Researcher: How does the starting antibody Fv sit on its target, an HTH merR-type domain-containing protein?

Target: MYTFDDVIQELDFVISLKTLKNWANKIEKLTDTRFVRKYEKNTTGRSYGYKVFSFDQIEQFKKLVFMREQNISLEKAILSAFLSNEEKEQMETIEIRKKEYEEFRNDTKQLIKLAKKVLEENEQLKSKILSIEEMVKNKQAAT

Starting design: VH: QVQLVQSGAEVKKPGASVKVSCKASGYTFTKYGMSWVRQAPGQGLEWMGVIWPGGNTLYAQKLQGRVTMTTDTSTSTAYMELRSLRSDDTAVYYCARRKRGSLDVWGQGTTVTVSS VL: DIQMTQSPSSLSASVGDRVTITCRASEDLDGYPSWYQQKPGKAPKLLIYATDKLETGVPSRFSGSGSGTDFTLTISSLQPEDFATYYCQQNFLRPTFGQGTKLEIK

This is the structural model for those sequences.
């Protein structure tokens, strides 16, 4: 298991320790990832805790740093690097449902517009039929 | 003996394009990104952009839309192309390897002169 | 983008002097800055990476320090070959250089 200082070294000092600590906290806020904590006693016997990281998590931090260096937002980078496959699948399903709903909304709006247009044309045709009926009636009276 | 060797000086007219090459040797080319930095006569250093292993790029905002950085991994060569040249693009252009967030090895520089 | 402001823009000093050049960032940095030396007609040379770590082959008279927004390069005893222009660089996301400090012989 690796400490924050080990991770900084593995990231080749591209980001500061302060920034890495801030990112670790935000990862736990945004994802299901929970970093392992170890507890040790100091010389006075008081217990203190600190986060430790696996080799796989170091690779995730490398991906996060790489995405940040490419101007990808921290939130998107965290979600890309630290979401589990299950979380990613759930978010994809929600996004598909949102897209389907928006398509249905848009289709319904277009259908309403078409229906209104058809009703207007129907009224115009009714008026035209009445006008033709009047013309026919006048011609019949001549004979 | 890490070395970056750049292509020769170029003289261009406004509106033209220039493509500078940077051939790397002495290290695993695909392990590190390549940055490009320019320096106008008598001026300081200006970061232009970086191309990462795998081909992703990030450019300085003022150059976005005018610059393209590429690599050829088979020849260990990086390229920087600057389009729609203006007189204020006259500068020495450097490639530099990115390691540990810093630019640890630099090419010799390529002078690009843009004049009417 | 983060701006890096170097001070002084130029200075004159004698061999043996202790020289300090400062660099101030416009906001707290996410990364660790670096320092470069450039002699006329030559490419820049990396001196200090990660704020305070000496690049291979750089004399121990060079040192770096700082945190937050304030960073310094110190040359403890100036040598004739140290007369050059010095640049700091913040190096995360879109790197930016300071405007440079020209160190001249007095």
């Amino acid at each position: 298991m690796y400490t924050f200082d080990d991770v900084i070294q593995e990231l080749d000092f591209v980001i500061s320790l302060k920034t890495l600590k801030n990112w670790a906290n935000k990862i736990e806020k945004l994802t299901d990832t929970r970093f392992v904590r170890k507890y040790e006693k100091n010389t006075t016997g008081r217990s203190y805790g600190y986060k430790v990281f696996s080799f796989d998590q170091i690779e995730q931090f490398k991906k996060l740093v790489f995405m940040r260096e490419q101007n990808i937002s921290l939130e998107k980078a965290i979600l890309s690097a630290f979401l589990s496959n299950e979380e990613k699948e759930q978010m994809e399903t929600i996004e598909i449902r949102k897209k389907e709903y928006e398509e249905f909304r848009n289709d319904t709006k277009q259908l309403i517009k078409l229906a209104k247009k058809v009703l207007e044309e129907n009224e115009q045709l009714k008026s035209k039929i009445l006008s033709i009926e009047e013309m026919v009636k006048n011609k019949q009276a001549a004979t | 003996q890490v070395q970056l060797v750049q292509s020769g000086a170029e003289v261009k007219k406004p509106g033209a394009s220039v493509k500078v090459s940077c051939k790397a040797s002495g290290y695993t080319f695909t392990k590190y990104g390549m940055s490009w930095v320019r320096q106008a006569p008598g001026q300081g250093l200006e970061w232009m952009g970086v191309i990462w292993p795998g081909g992703n790029t990030l450019y300085a905002q003022k150059l976005q839309g005018r610059v393209t950085m590429t690599t050829d991994t088979s020849t260990s060569t990086a390229y920087m192309e600057l389009r729609s040249l203006r007189s204020d693009d006259t500068a020495v252009y450097y490639c530099a390897r990115r390691k540990r967030g810093s630019l640890d090895v630099w090419g010799q520089g390529t002078t690009v002169t843009v004049s009417s | 983008d983060i701006q890096m402001t170097q001070s002084p823009s130029s200075l004159s000093a004698s061999v043996g002097d202790r020289v300090t050049i400062t660099c101030r960032a416009s906001e707290d940095l996410d990364g660790y800055p670096s320092w470069y030396q450039q002699k006329p007609g030559k490419a820049p040379k990396l001196l200090i990476y990660a704020t305070d770590k000496l690049e291979t082959g750089v004399p121990s008279r060079f040192s770096g320090s700082g945190s937050g927004t304030d960073f310094t390069l110190t040359i403890s005893s100036l040598q004739p070959e140290d007369f050059a222009t010095y640049y700091c660089q913040q190096n995360f996301l879109r790197p930016t250089f300071g405007q440079g400090t020209k160190l001249e012989i007095k």

Modeller: The light chain covers target Phe13 to Thr19, with light Phe92 reaching across to target Trp23, Arg68 and Glu69. The heavy chain meets target Asp12 and Glu69 to Asn71. Numbering is sequential along each chain. All structures and outcomes here are computed, not measured.

Researcher: The start is our first reference. Heavy Trp52 rests on target Glu69 and Gln70, and heavy Arg100 on target Asp12. What do W52P and R100Y do?

Modeller: Computed binding goes down sharply, and no reliable pose emerges. Proline may distort its loop, but either mutation could be responsible.

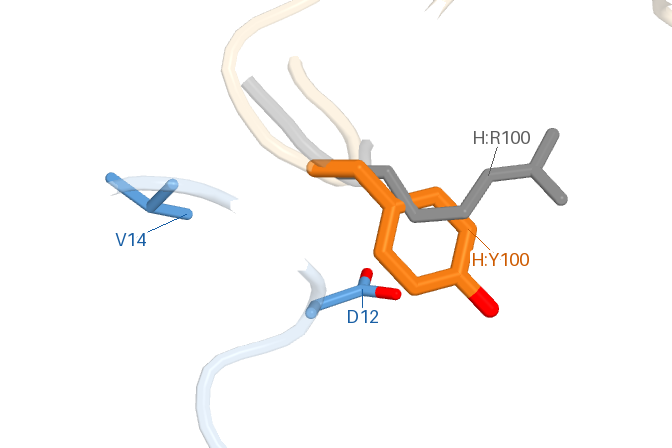
Heavy R100Y is overlaid on the reference pose near target Asp12 and Val14, with the old side chain gray, the new orange and the target blue. These views use one predicted model apiece and draw its polar contacts as dashes; the description keeps to bonds found in a majority of the models.

Researcher: What about heavy W52F, L58N and K99A? Leu58 lies against target Asn71, while Lys99 grazes target Asp12.

Modeller: Predicted affinity is essentially unchanged, so the reference stays. Phe52 keeps tryptophan's contacts, suggesting a smaller ring suffices. Asn58 only brushes target Glu69, and Ala99 target Asp12.

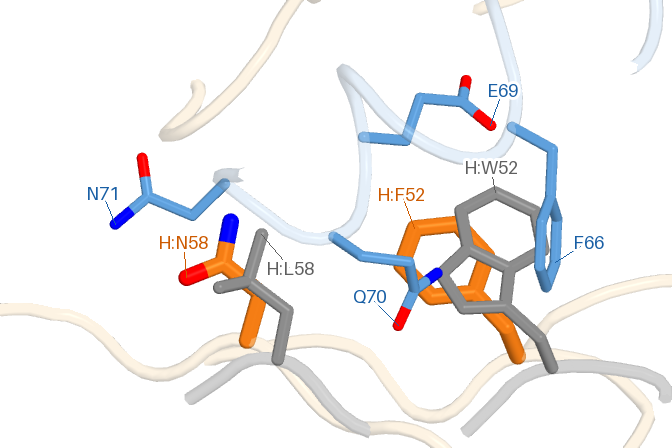
Heavy W52F and L58N appear with target Phe66, Glu69, Gln70 and Asn71.

Researcher: Suppose heavy W52F and L58N come with light L93P, where leucine contacts target Glu69 and Asn71?

Modeller: That scores far above the reference and replaces it. Light Pro93 hardly touches the target, but heavy Asn58 hydrogen-bonds to target Glu69's backbone. The backbones of heavy Thr57 and Gly101 gain bonds to target Gln70 and Asp12 respectively, and heavy Asn56 moves from target Gln70 to Phe66. Proline may stiffen its loop and help the Fv settle differently, though it is not tested alone.

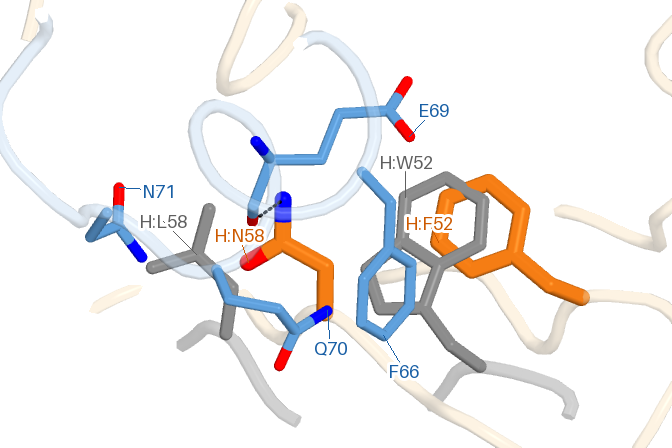
Heavy W52F and L58N are shown beside target Phe66 and Glu69 to Asn71.

Researcher: From there, heavy G101Q and light D30Q? Gly101 has that bond to target Asp12; Asp30 bonds to target Ser16 and Thr19 and forms a salt bridge with Arg68.

Modeller: Predicted affinity decreases greatly. Light Gln30 keeps the backbone bonds but loses the bridge and the side-chain bond to target Thr19. Heavy Gln101 trades target Asp12 for Val14 and Glu69, and light Asn91 loses its bond to target Val14. The new contacts apparently cannot repay the losses.

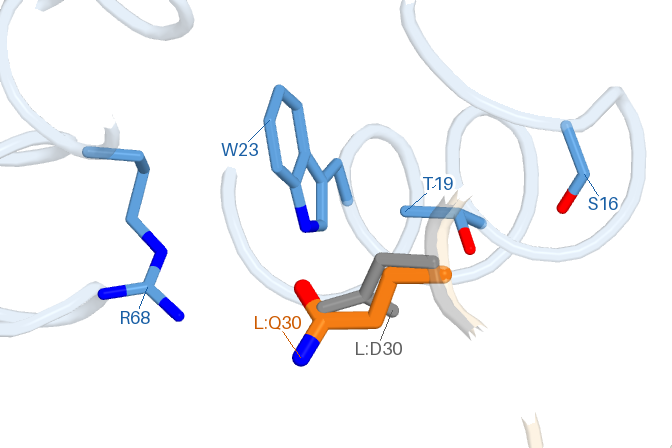
Light D30Q is shown near target Ser16, Thr19, Trp23 and Arg68, with the reference overlaid on the new pose.

Researcher: Take heavy N56T and R100Y with light G31A and R94L. On the target, these positions respectively touch Phe66, bond to Asp12, skim Val14 to Ser16, and graze Asn71.

Modeller: The variant scores far below the reference, with no dependable pose to explain why. R100Y has now featured in two losses, never alone.

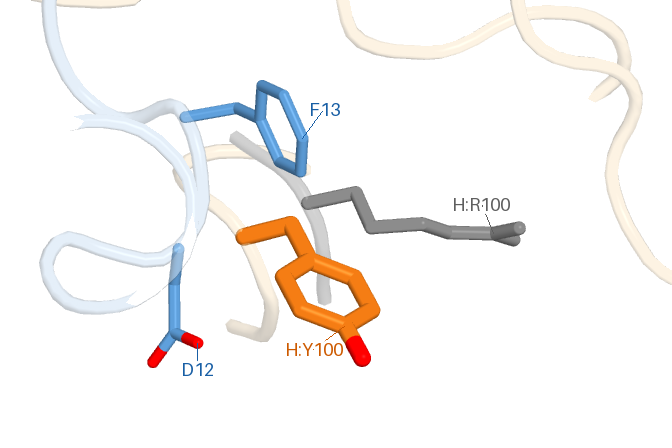
Heavy R100Y appears beside target Asp12 and Phe13.

Researcher: And heavy R100K with light G31M and Y32P? Tyr32 lies against target Phe13, Ile15 and Ser16 and bonds to Leu17's backbone.

Modeller: Predicted affinity is much lower, and the placement is uncertain. Losing tyrosine's broad ring is a plausible cause.

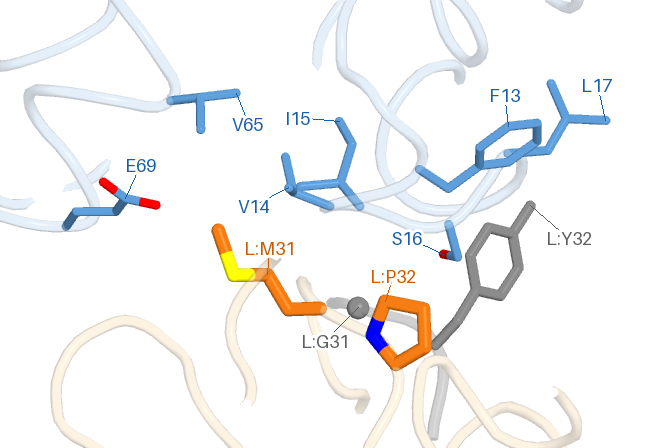
Light Y32P and G31M are drawn with target Phe13 to Leu17, Val65 and Glu69.

Researcher: What if heavy G101K and light G31V replace the glycines beside target Asp12 and Val14 to Ser16?

Modeller: Computed binding goes down steeply, without a settled pose. These sites may need glycine's small size or backbone freedom.

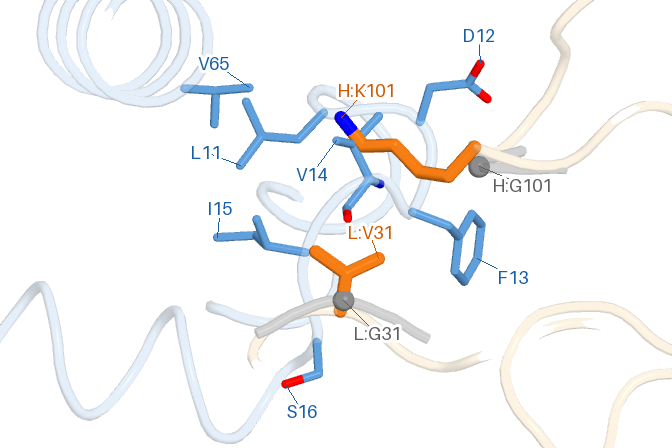
Heavy G101K and light G31V are overlaid on the reference pose near target Leu11 to Ser16.

Researcher: Heavy Arg98 forms a salt bridge with target Glu69. How does heavy R98H fare with light G31N?

Modeller: It scores far below the reference, and its contacts are unclear. Histidine, shorter and mostly neutral, probably loses the bridge, though the glycine mutation may also matter.

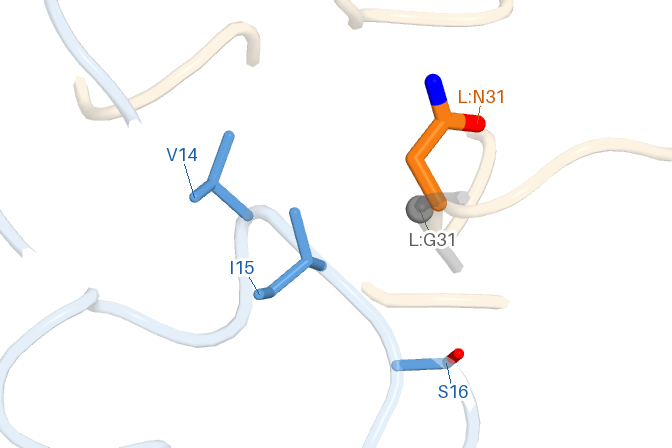
Light G31N is shown with target Val14, Ile15 and Ser16.

Researcher: How about heavy N58F and light F92Y? Asn58 bonds to target Glu69, and Phe92 nestles among target Val14, Ile15, Trp23, Val65, Arg68 and Glu69.

Modeller: Predicted affinity decreases sharply, leaving no trustworthy pose. Phenylalanine cannot make asparagine's side-chain hydrogen bond, and tyrosine's hydroxyl may fit poorly in that largely nonpolar pocket.

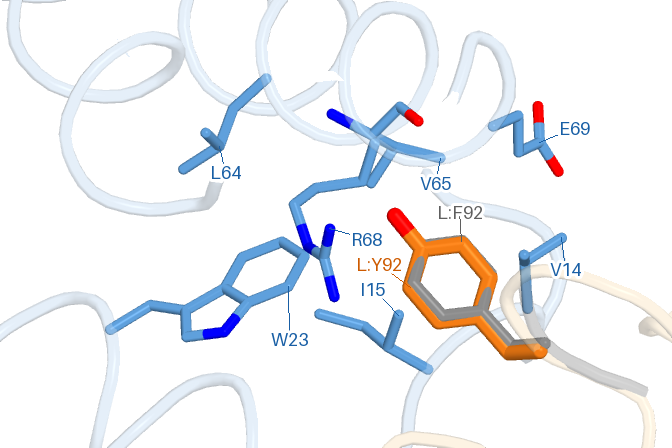
Light F92Y is overlaid on the reference pose among target Val14, Ile15, Trp23, Val65 and Arg68.

Researcher: And light Y32F with F92P, changing the ring along target Phe13 to Leu17 and the one in that pocket?

Modeller: Computed binding goes down a long way. No pose is convincing, but removing the hydroxyl and the pocket-filling ring could each hurt.

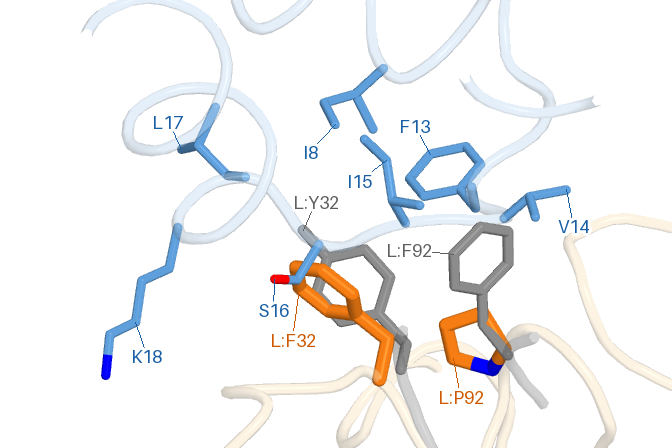
Light Y32F and F92P are overlaid on the reference pose near target Ile8 and Phe13 to Lys18.

Researcher: What of a round with heavy R100K and light D30E? Arg100 makes a backbone bond to target Asp12, and Asp30 holds target Ser16, Thr19 and Arg68.

Modeller: Predicted affinity is higher, making this the reference. Both charges, the backbone bonds and the salt bridge survive. Light Glu30 loses the side-chain contacts with target Thr19, while light Tyr49 gains contact with target Phe13. That packing, or glutamate's longer reach, may explain the gain.

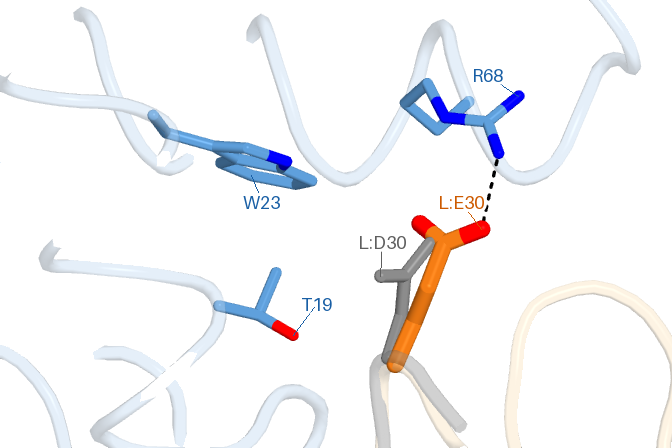
Light D30E appears with target Thr19, Trp23 and Arg68.

Researcher: Next, heavy G33S, K99A and L103F with light E55D? Lys99 grazes target Asp12; the others make no steady contact.

Modeller: Computed binding goes up, and all four carry forward. The new residues engage the target no more than the old. Heavy Phe52 gains target Phe66, while heavy Thr57 loses its bond to target Gln70. These contacts do not clearly explain the gain; loop support may have changed.

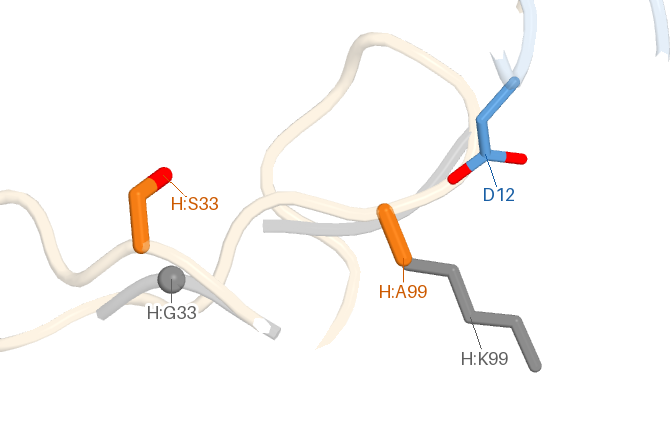
Heavy K99A and G33S are drawn with target Asp12.

Researcher: And light E30R with Y32V? Glu30 pairs with target Arg68, and Tyr32 still lies along target Phe13 to Leu17.

Modeller: Predicted affinity is far lower, with no clear placement. Arginine probably repels target Arg68, and valine would cover less surface than tyrosine.

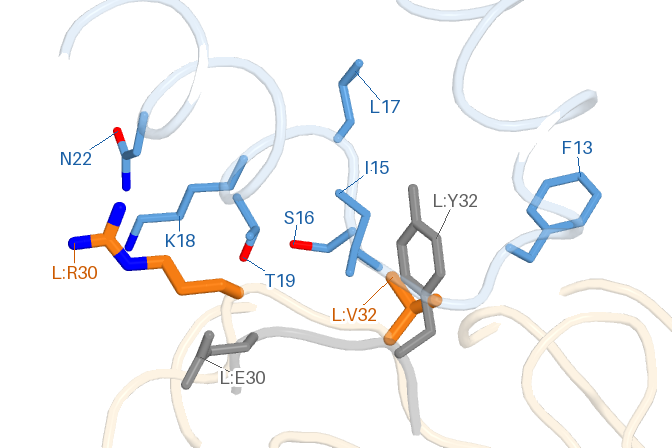
Light E30R and Y32V are overlaid on the reference pose near target Phe13, Ile15 to Thr19 and Asn22.

Researcher: What about light G31W and Y49I? Gly31 skims target Val14 to Ser16, and Tyr49 touches target Phe13.

Modeller: The pair scores far below the reference and yields no reliable pose. Tryptophan may crowd the interface, and isoleucine may miss target Phe13.

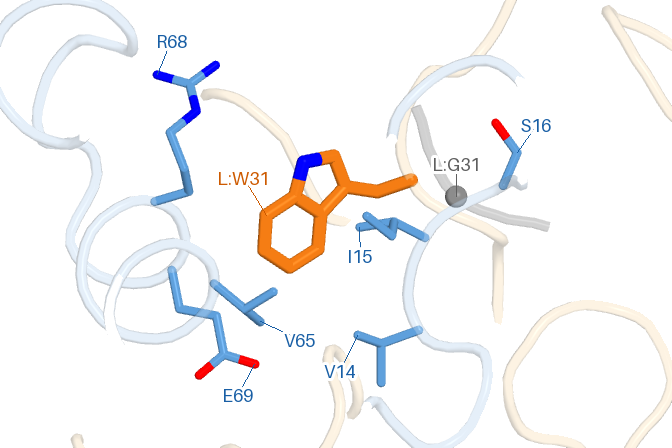
Light G31W is shown with target Val14 to Ser16, Val65, Arg68 and Glu69.

Researcher: Which design is best overall?

Modeller: The one carrying heavy G33S, W52F, L58N, K99A, R100K and L103F with light D30E, E55D and L93P. Its predicted affinity is far higher than the start's, and its interface is confidently modelled.

Final design: VH: QVQLVQSGAEVKKPGASVKVSCKASGYTFTKYSMSWVRQAPGQGLEWMGVIFPGGNTNYAQKLQGRVTMTTDTSTSTAYMELRSLRSDDTAVYYCARRAKGSFDVWGQGTTVTVSS VL: DIQMTQSPSSLSASVGDRVTITCRASEDLEGYPSWYQQKPGKAPKLLIYATDKLDTGVPSRFSGSGSGTDFTLTISSLQPEDFATYYCQQNFPRPTFGQGTKLEIK

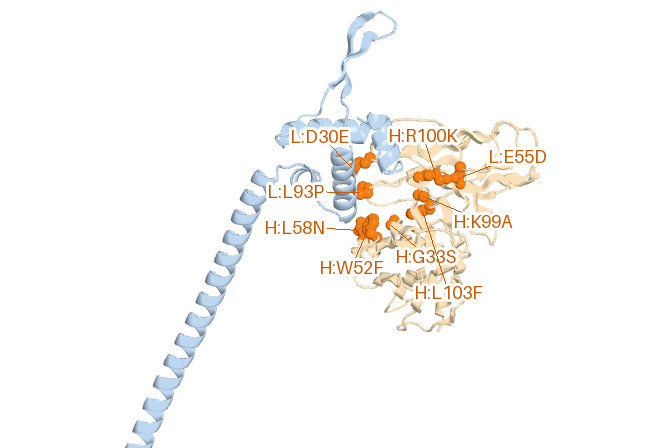
The final complex shows the target pale blue, the binder pale orange and the side chains changed from the start as orange spheres.

Researcher: So what does this target want?

Modeller: The predictions favor aromatic packing, with light Phe92 in the pocket by target Trp23 and light Tyr32 and Tyr49 on target Phe13. They favor complementary charges: light Asp28 and Glu30 facing target Lys18 and Arg68, and heavy Arg98 facing target Glu69. Around that glutamate, they prefer heavy Phe52 and hydrogen-bonding Asn58 combined with light Pro93. Heavy Lys100 and Gly101 hold target Asp12 through backbone bonds.

They argue against removing those rings or salt bridges, or enlarging light Gly31 or heavy Gly101. Mutations always came in groups, so each single-position preference remains an inference.